# Shaping a minibinder against a Prevotella sigma-70 factor

The target was the RNA polymerase sigma-70 factor from Prevotella.

Target sequence: MPQLDKSILLGLRNGKLKHFEMVFRHYNRWIYNFVFDLLKDAAAAQDITQDVFIQVWNHRENIDSDANFEGYLFTIARNMVYHAVQQEVKRQLYAQQVQYQGHGQDVEYNEADKLLMEEYIMNLSKQLPDMRRQILMLYWKSGLNYREIAECLNISESTVATQIQRSLKFIRSKID

Starting minibinder: MKEKFRKILKKIIKELDNFLDSFNKITKGKKKLKGKFFFLMFILLKLLRTLVRLFGDDSFKKKTNKLFKKFFKN

Predicted complex (target, then binder):
Amino acid sequence: MPQLDKSILLGLRNGKLKHFEMVFRHYNRWIYNFVFDLLKDAAAAQDITQDVFIQVWNHRENIDSDANFEGYLFTIARNMVYHAVQQEVKRQLYAQQVQYQGHGQDVEYNEADKLLMEEYIMNLSKQLPDMRRQILMLYWKSGLNYREIAECLNISESTVATQIQRSLKFIRSKID
Amino acid sequence: MKEKFRKILKKIIKELDNFLDSFNKITKGKKKLKGKFFFLMFILLKLLRTLVRLFGDDSFKKKTNKLFKKFFKN
Repeated sequence: MPQLDKSILLGLRNGKLKHFEMVFRHYNRWIYNFVFDLLKDAAAAQDITQDVFIQVWNHRENIDSDANFEGYLFTIARNMVYHAVQQEVKRQLYAQQVQYQGHGQDVEYNEADKLLMEEYIMNLSKQLPDMRRQILMLYWKSGLNYREIAECLNISESTVATQIQRSLKFIRSKID
Repeated sequence: MKEKFRKILKKIIKELDNFLDSFNKITKGKKKLKGKFFFLMFILLKLLRTLVRLFGDDSFKKKTNKLFKKFFKN
């Protein structure tokens, strides 16, 4: 993928809408494909893609035009995918809990619910093959990107992406 | 109340779809929405997706996805 000229990133940092358009048009398809490969949900992929660039716009003043902007975009997208998966897991667990207990619900967010969800995902991950679990843990807990995971485990980035996709699919299937 | 919102969503989607079709036909696909107009349409389409998620159904979701594809297909 050809790299955008530094002057375009500087224009985006300075709030120029023309340069926001250029950045979006250059990168949106790659972000969409990344998210779709992980979620297999076209509507969610479109929504997250748009939210990535909204976050870029809202934090535009902190853009370092000399840094790896592509890596910055994928970090934002990865975090949004992770958040979307966590929210789906939380929603499924809560719906299951309410049905099982037969109560209406009046739930406020709290740290205990987050910890229970993380514990549940961790326990599900133990059912994954060792390599797939290692990749998921490096991605989720250690915050490594696909390249860093690939280097750590001496495998291709495409293998890392495939294994993460399978991990997310497995987790979703256990919640349904 | 929901019927009132559904009528509004249907009209907005139709008008946006007609606008994008007319824009593409007149420009023969050679021009793109630029600058401030691109940004306004980008934000408008995000708001539309949010409203469809809250008040729409699967039919509206499919139509909205089609609009996003037309607008962002570059």

Every structure and change in binding described here was predicted by computer rather than measured.

## Position 42 on the second helix

The first mutation, F42D, replaced the binder's Phe42, which lay against the target's Phe20, Phe24, Gln50 and Ile54 and made a backbone hydrogen bond to Gln50. Predicted binding dropped relative to the starting design. The model could not place this variant reliably, but a charged aspartate is probably a poor partner for such a greasy patch.

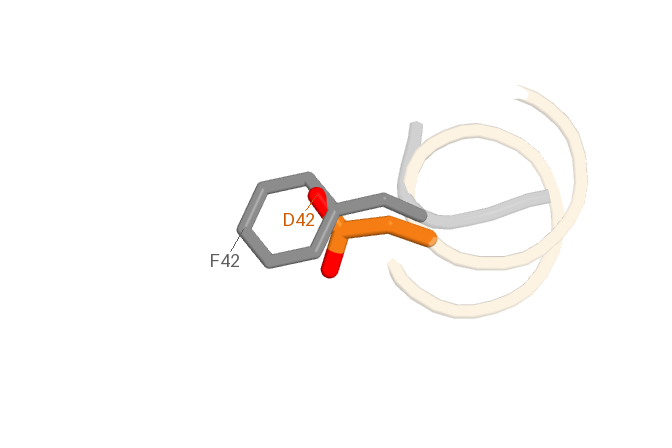
F42D with the earlier binder overlaid on the new pose, showing the old side chain in gray and the new in orange, with blue reserved for target residues. Dashes in these pictures mark polar contacts in a single prediction; the description keeps to bonds found in a majority of the models.

F42S swapped the same ring for a small, neutral serine. This variant, too, was expected to come out behind the starting design. Its placement was also uncertain, and since serine has no charge, the lost hydrophobic bulk was the likely common cause.

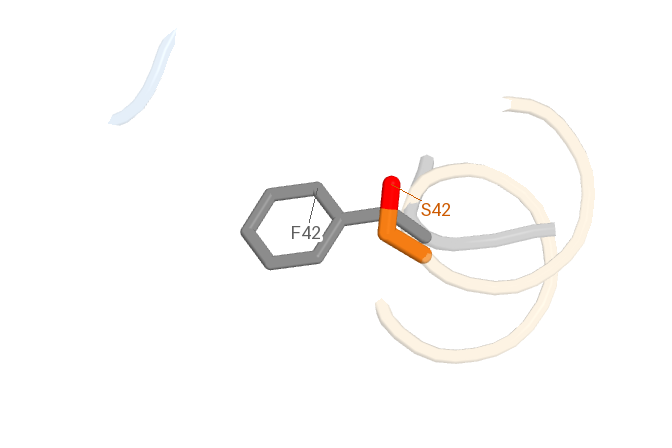
F42S, with the earlier binder overlaid on the new pose.

## The loop and the helix that follows

G35W put tryptophan in place of the binder's loop residue Gly35, whose backbone hydrogen-bonded to the target's Glu21. The mutation was predicted to leave the binder less able to bind. No dependable complex emerged, perhaps because the loop needs glycine's small size or flexibility.

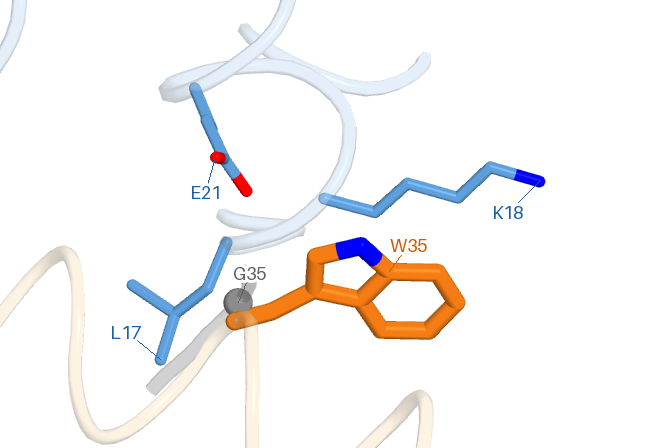
G35W beside the target's Leu17, Lys18 and Glu21.

F39W enlarged the binder's Phe39, which rested on the target's Leu17, Phe20 and Trp57. Against the starting design, the computed outcome was a loss. The new contacts were unclear, though the double ring may have been too big for the space.

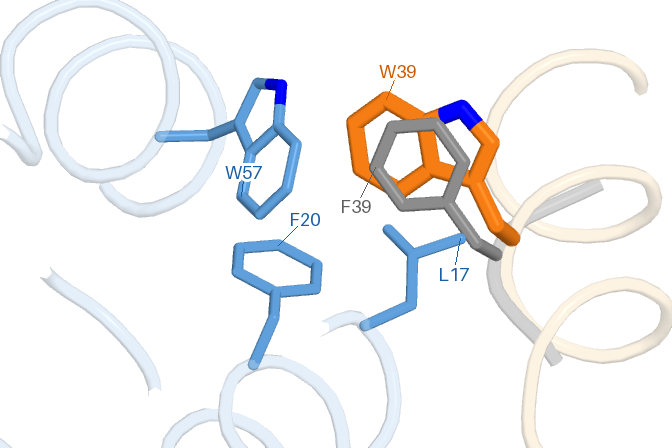
F39W with the target's Leu17, Phe20 and Trp57.

Farther along the second helix, R49L replaced the binder's Arg49, which leaned on the target's Gln46. Modelled binding fell. There was no trustworthy pose to inspect, but leucine plausibly suits this polar stretch of the target less well than arginine.

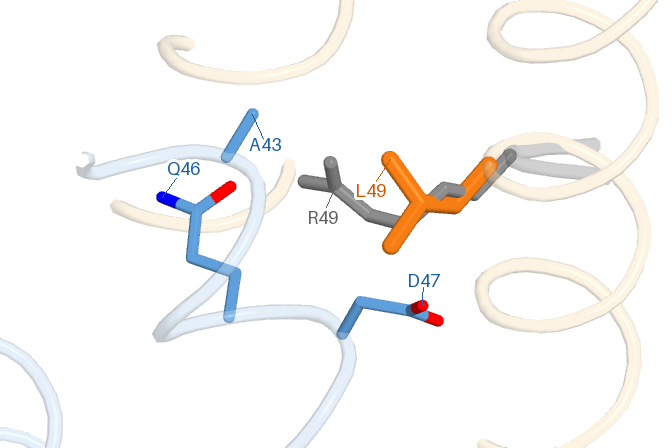
R49L near the target's Ala43, Gln46 and Asp47.

## The third helix and the rings around the target's Phe24

N65G removed the side chain of the binder's Asn65, a third-helix residue that only grazed the target's Ala43. The variant was predicted to come out ahead of the starting design, and it became the best design so far.

The backbone of Gly65 now hydrogen-bonded to the target's Gln46. The binder's Arg49 gained a hydrogen bond to the target's Ala43 backbone and a salt bridge with its Asp47, while the binder's Lys46 lost its own bridge to Asp47. Glycine usually destabilizes a helix, but here it may have allowed a closer approach.

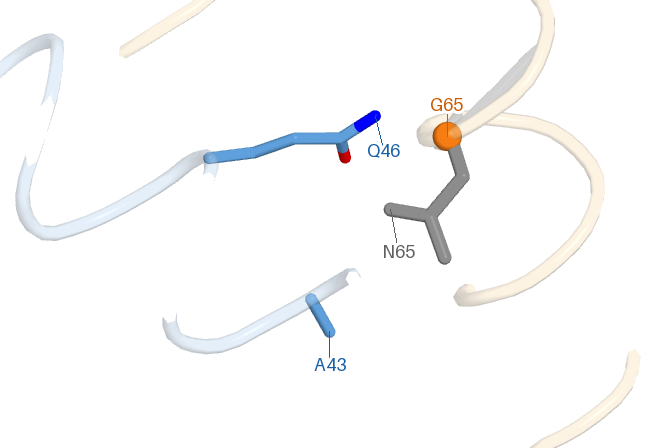
N65G with the target's Ala43 and Gln46.

On the N65G background, F38Y added a hydroxyl to the binder's Phe38, which nestled among the target's Phe20, Glu21, Phe24 and Arg25. The model judged this binder far less able to bind. It offered no reliable arrangement of the pair, so one can only suspect that the hydroxyl was crowded or buried without a partner.

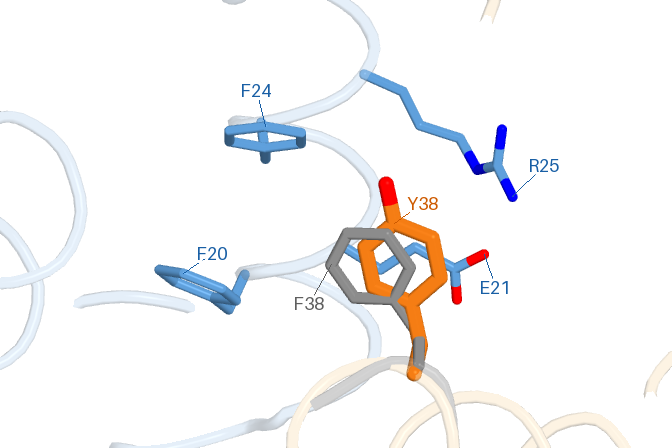
F38Y among the target's Phe20, Glu21, Phe24 and Arg25.

F68T exchanged the binder's Phe68, which lay across the target's Gln46 and Gln50, for threonine. Compared with the best design so far, the predicted outcome was a gain, and N65G+F68T was carried forward.

Thr68 kept only the contact with Gln46. The binder's Phe72, however, picked up packing against the target's Gln46 and Thr49, while the binder's Lys34 lost touch with the target's Glu21. Removing one bulky ring may have let another, a helical turn away, settle in better.

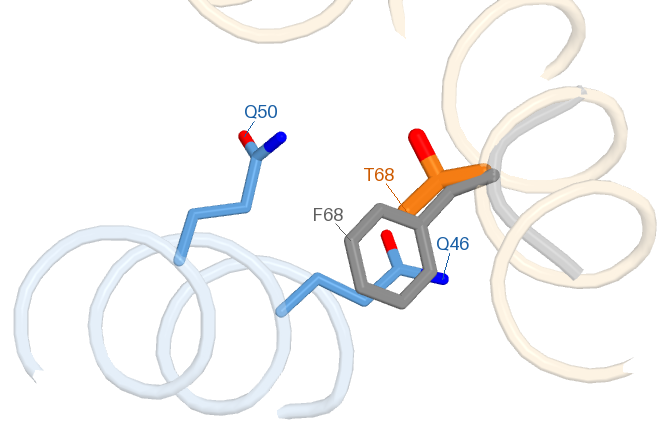
F68T with the target's Gln46 and Gln50.

F72L put leucine in place of the binder's Phe72, which by now touched the target's Phe24, Gln46, Thr49 and Gln50. Predicted binding dropped sharply.

Of those partners, Leu72 kept only Phe24, adding a backbone hydrogen bond to the target's Arg25. The binder's Arg49 gained a hydrogen bond to the target's Gln50, but the binder's Phe42 and Gly65 lost their backbone bonds across the interface. Leucine probably could not span the surface the ring had covered.

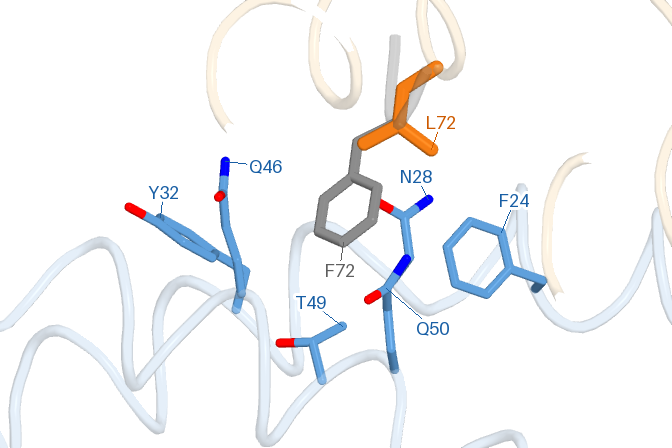
F72L with the target's Phe24, Asn28, Tyr32, Gln46, Thr49 and Gln50.

## Around the target's Gln46 and Gln50

K46F replaced the binder's Lys46, which lay along the target's Gln50 and Ile54 and formed a salt bridge with its Asp51. This variant was expected to finish ahead of the best design so far, making N65G+F68T+K46F the new reference.

Phe46 kept both packing partners and gave up the salt bridge. The binder's Arg49 shifted its hydrogen bonds from the target's Ala43 and Gln46 to Gln50 and the backbone of Asp47, and also packed against Asp47. The binder's Phe42 lost its backbone bond to Gln50. A ring may suit the hydrophobic Ile54 better than lysine does, particularly with Arg49 on hand to pair with the nearby acids.

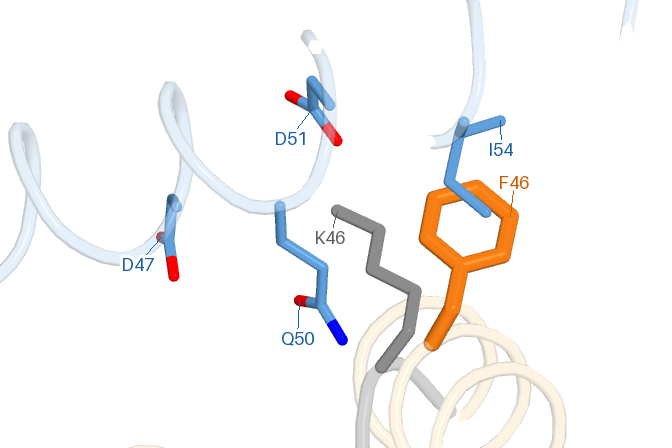
K46F with the target's Asp47, Gln50, Asp51 and Ile54.

K69T shortened the binder's Lys69, which just brushed the target's Gln46. The model left the binder about as able to bind as before, and the mutation was not kept. Thr69 hydrogen-bonded to Gln46, and the binder's Thr68 gained contact with the target's Gln50 as the binder's Phe46 lost it. These changes may simply have cancelled out.

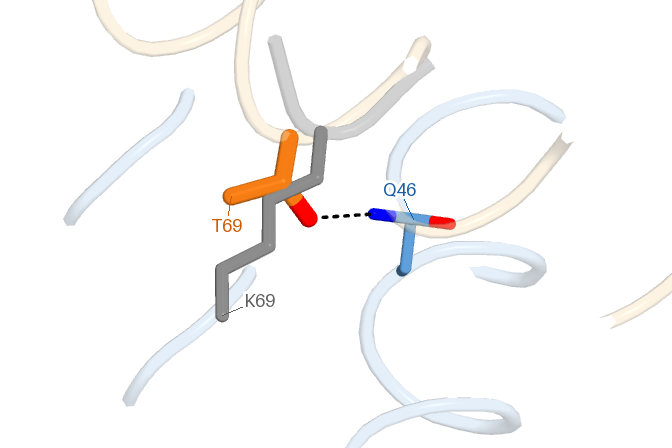
K69T beside the target's Gln46.

R49L then returned in a different setting. The binder's Arg49 now formed salt bridges with the target's Asp47 and Asp51, alongside its hydrogen bonds to Gln50 and the Asp47 backbone. Against the best design so far, the computed outcome was a heavy loss. The variant could not be placed with confidence, but leucine can make none of those polar bonds, which may explain why the penalty was larger this time.

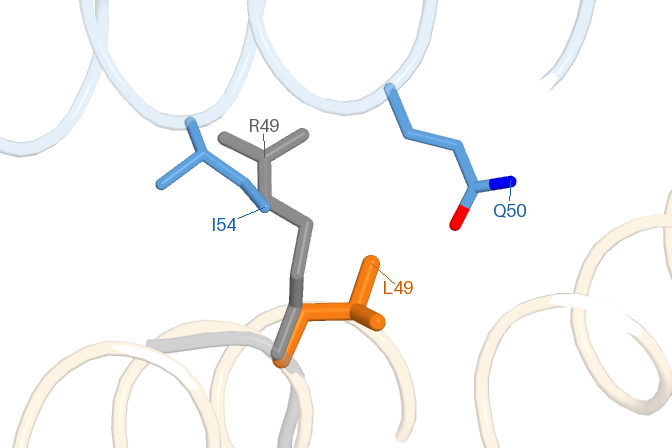
R49L with the target's Gln50 and Ile54, the earlier binder overlaid on the new pose.

## Loop contacts and aromatic packing

G35K introduced lysine at the binder's Gly35, still hydrogen-bonded through its backbone to the target's Glu21. Modelled binding fell steeply. No reliable pose supported a salt bridge with that glutamate. Since tryptophan had also fared poorly, the loop may need a backbone shape that favors glycine.

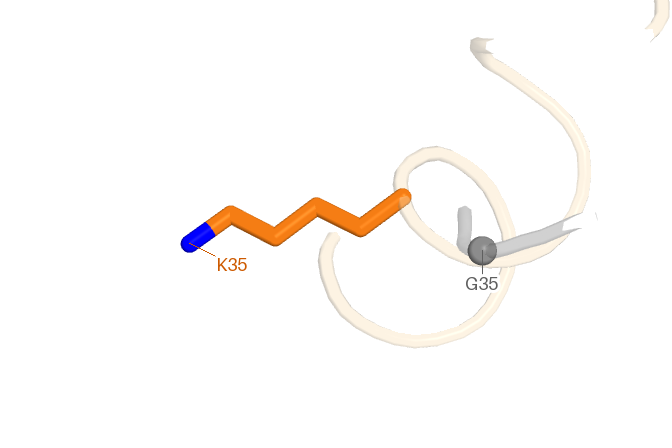
G35K, with the earlier binder overlaid on the new pose.

F42L substituted leucine for the binder's Phe42, now surrounded by the target's Phe20, Phe24, Gln50, Phe53 and Ile54. It was predicted to land far behind the best design so far. Leu42 packed only against Phe20 and made a backbone hydrogen bond to Gln50. Together with the aspartate and serine variants, this suggested that the site needs a broad ring, and that being hydrophobic is not enough.

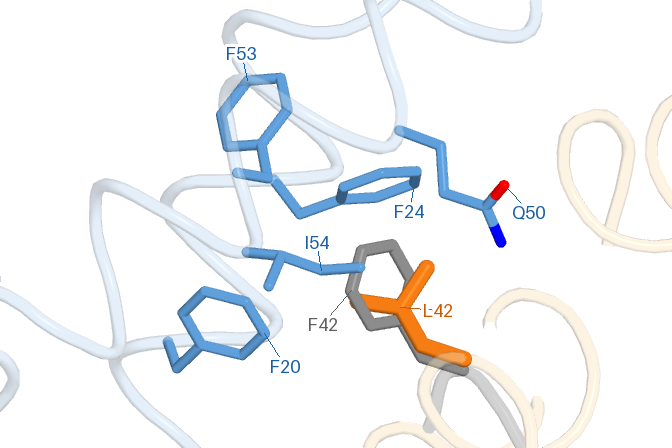
F42L among the target's Phe20, Phe24, Gln50, Phe53 and Ile54.

F72H placed histidine where the binder's Phe72 met the target's Phe24, Gln46, Thr49 and Gln50. The resulting binder was expected to be much less able to bind. Its contacts could not be established, but a smaller, more polar ring probably packs less well here.

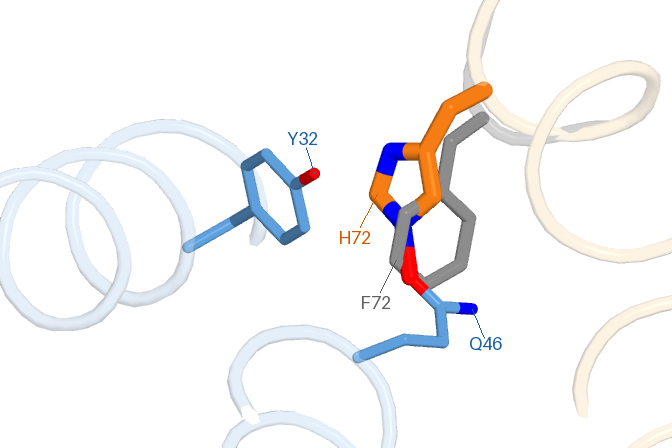
F72H with the target's Tyr32 and Gln46, the earlier binder overlaid on the new pose.

L33D put aspartate at the binder's Leu33, whose backbone hydrogen-bonded to the target's Arg25. Relative to the best design so far, the predicted result was a large loss. The pose was uncertain, and a backbone contact alone does not explain the result. Leucine may help hold the loop in shape.

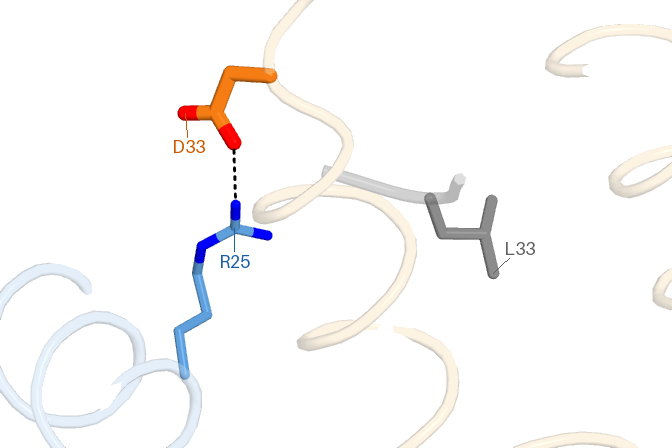
L33D with the target's Arg25, the earlier binder overlaid on the new pose.

F72R tried arginine in place of the binder's Phe72, still lying against the target's Phe24, Gln46, Thr49 and Gln50. Computed binding dropped a long way. No convincing complex was found, and a flexible, charged chain was presumably a poor substitute for a flat, nonpolar ring.

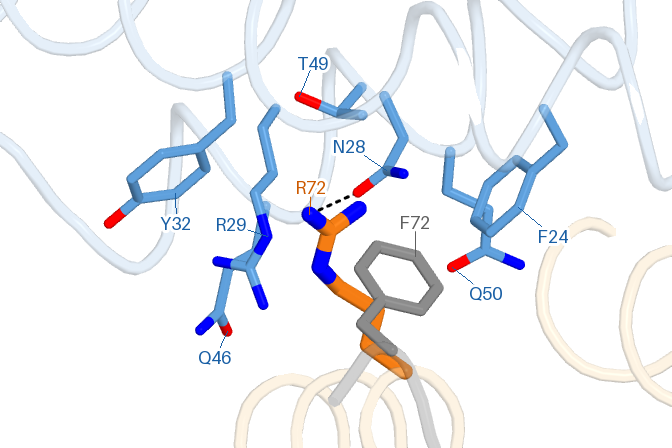
F72R with target residues including Phe24, Gln46, Thr49 and Gln50.

## What this target wants from a binder

The best design overall was N65G+F68T+K46F, predicted to bind far better than the starting design.

Its sequence: MKEKFRKILKKIIKELDNFLDSFNKITKGKKKLKGKFFFLMFILLFLLRTLVRLFGDDSFKKKTGKLTKKFFKN

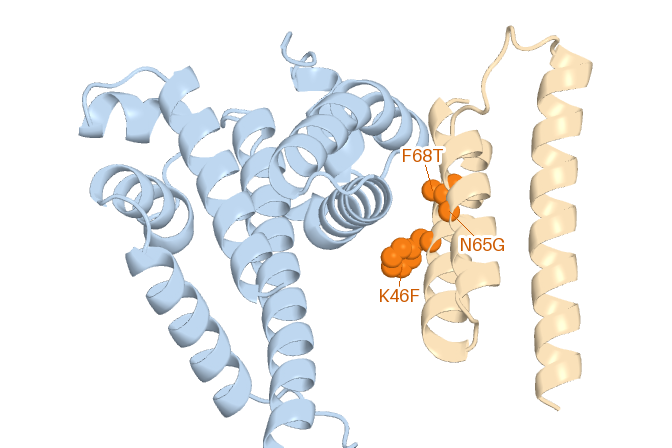
The whole final complex, with the target in pale blue, the binder in pale orange and the side chains that differ from the start as orange spheres.

The predictions favored phenylalanines at binder positions 38, 39, 42 and 72, gathered around the target's Phe20 and Phe24, with another at 46 against its Ile54. Beside this aromatic core, they favored the binder's Arg49 paired with the target's Asp47 and Asp51. The binder's Arg53 also bridged to Asp47, though it was never varied. Facing the target's Gln46, the small Gly65 and Thr68 were preferred, while binder position 69 accepted lysine or threonine about equally.

The predictions argued against replacing the binder's Leu33 or Gly35, even with charges opposite to those of their target partners, and against trading Arg49 for leucine. They also disfavored smaller or more polar residues at binder positions 42 and 72. Even seemingly conservative swaps, tyrosine at 38 and tryptophan at 39, lowered predicted binding.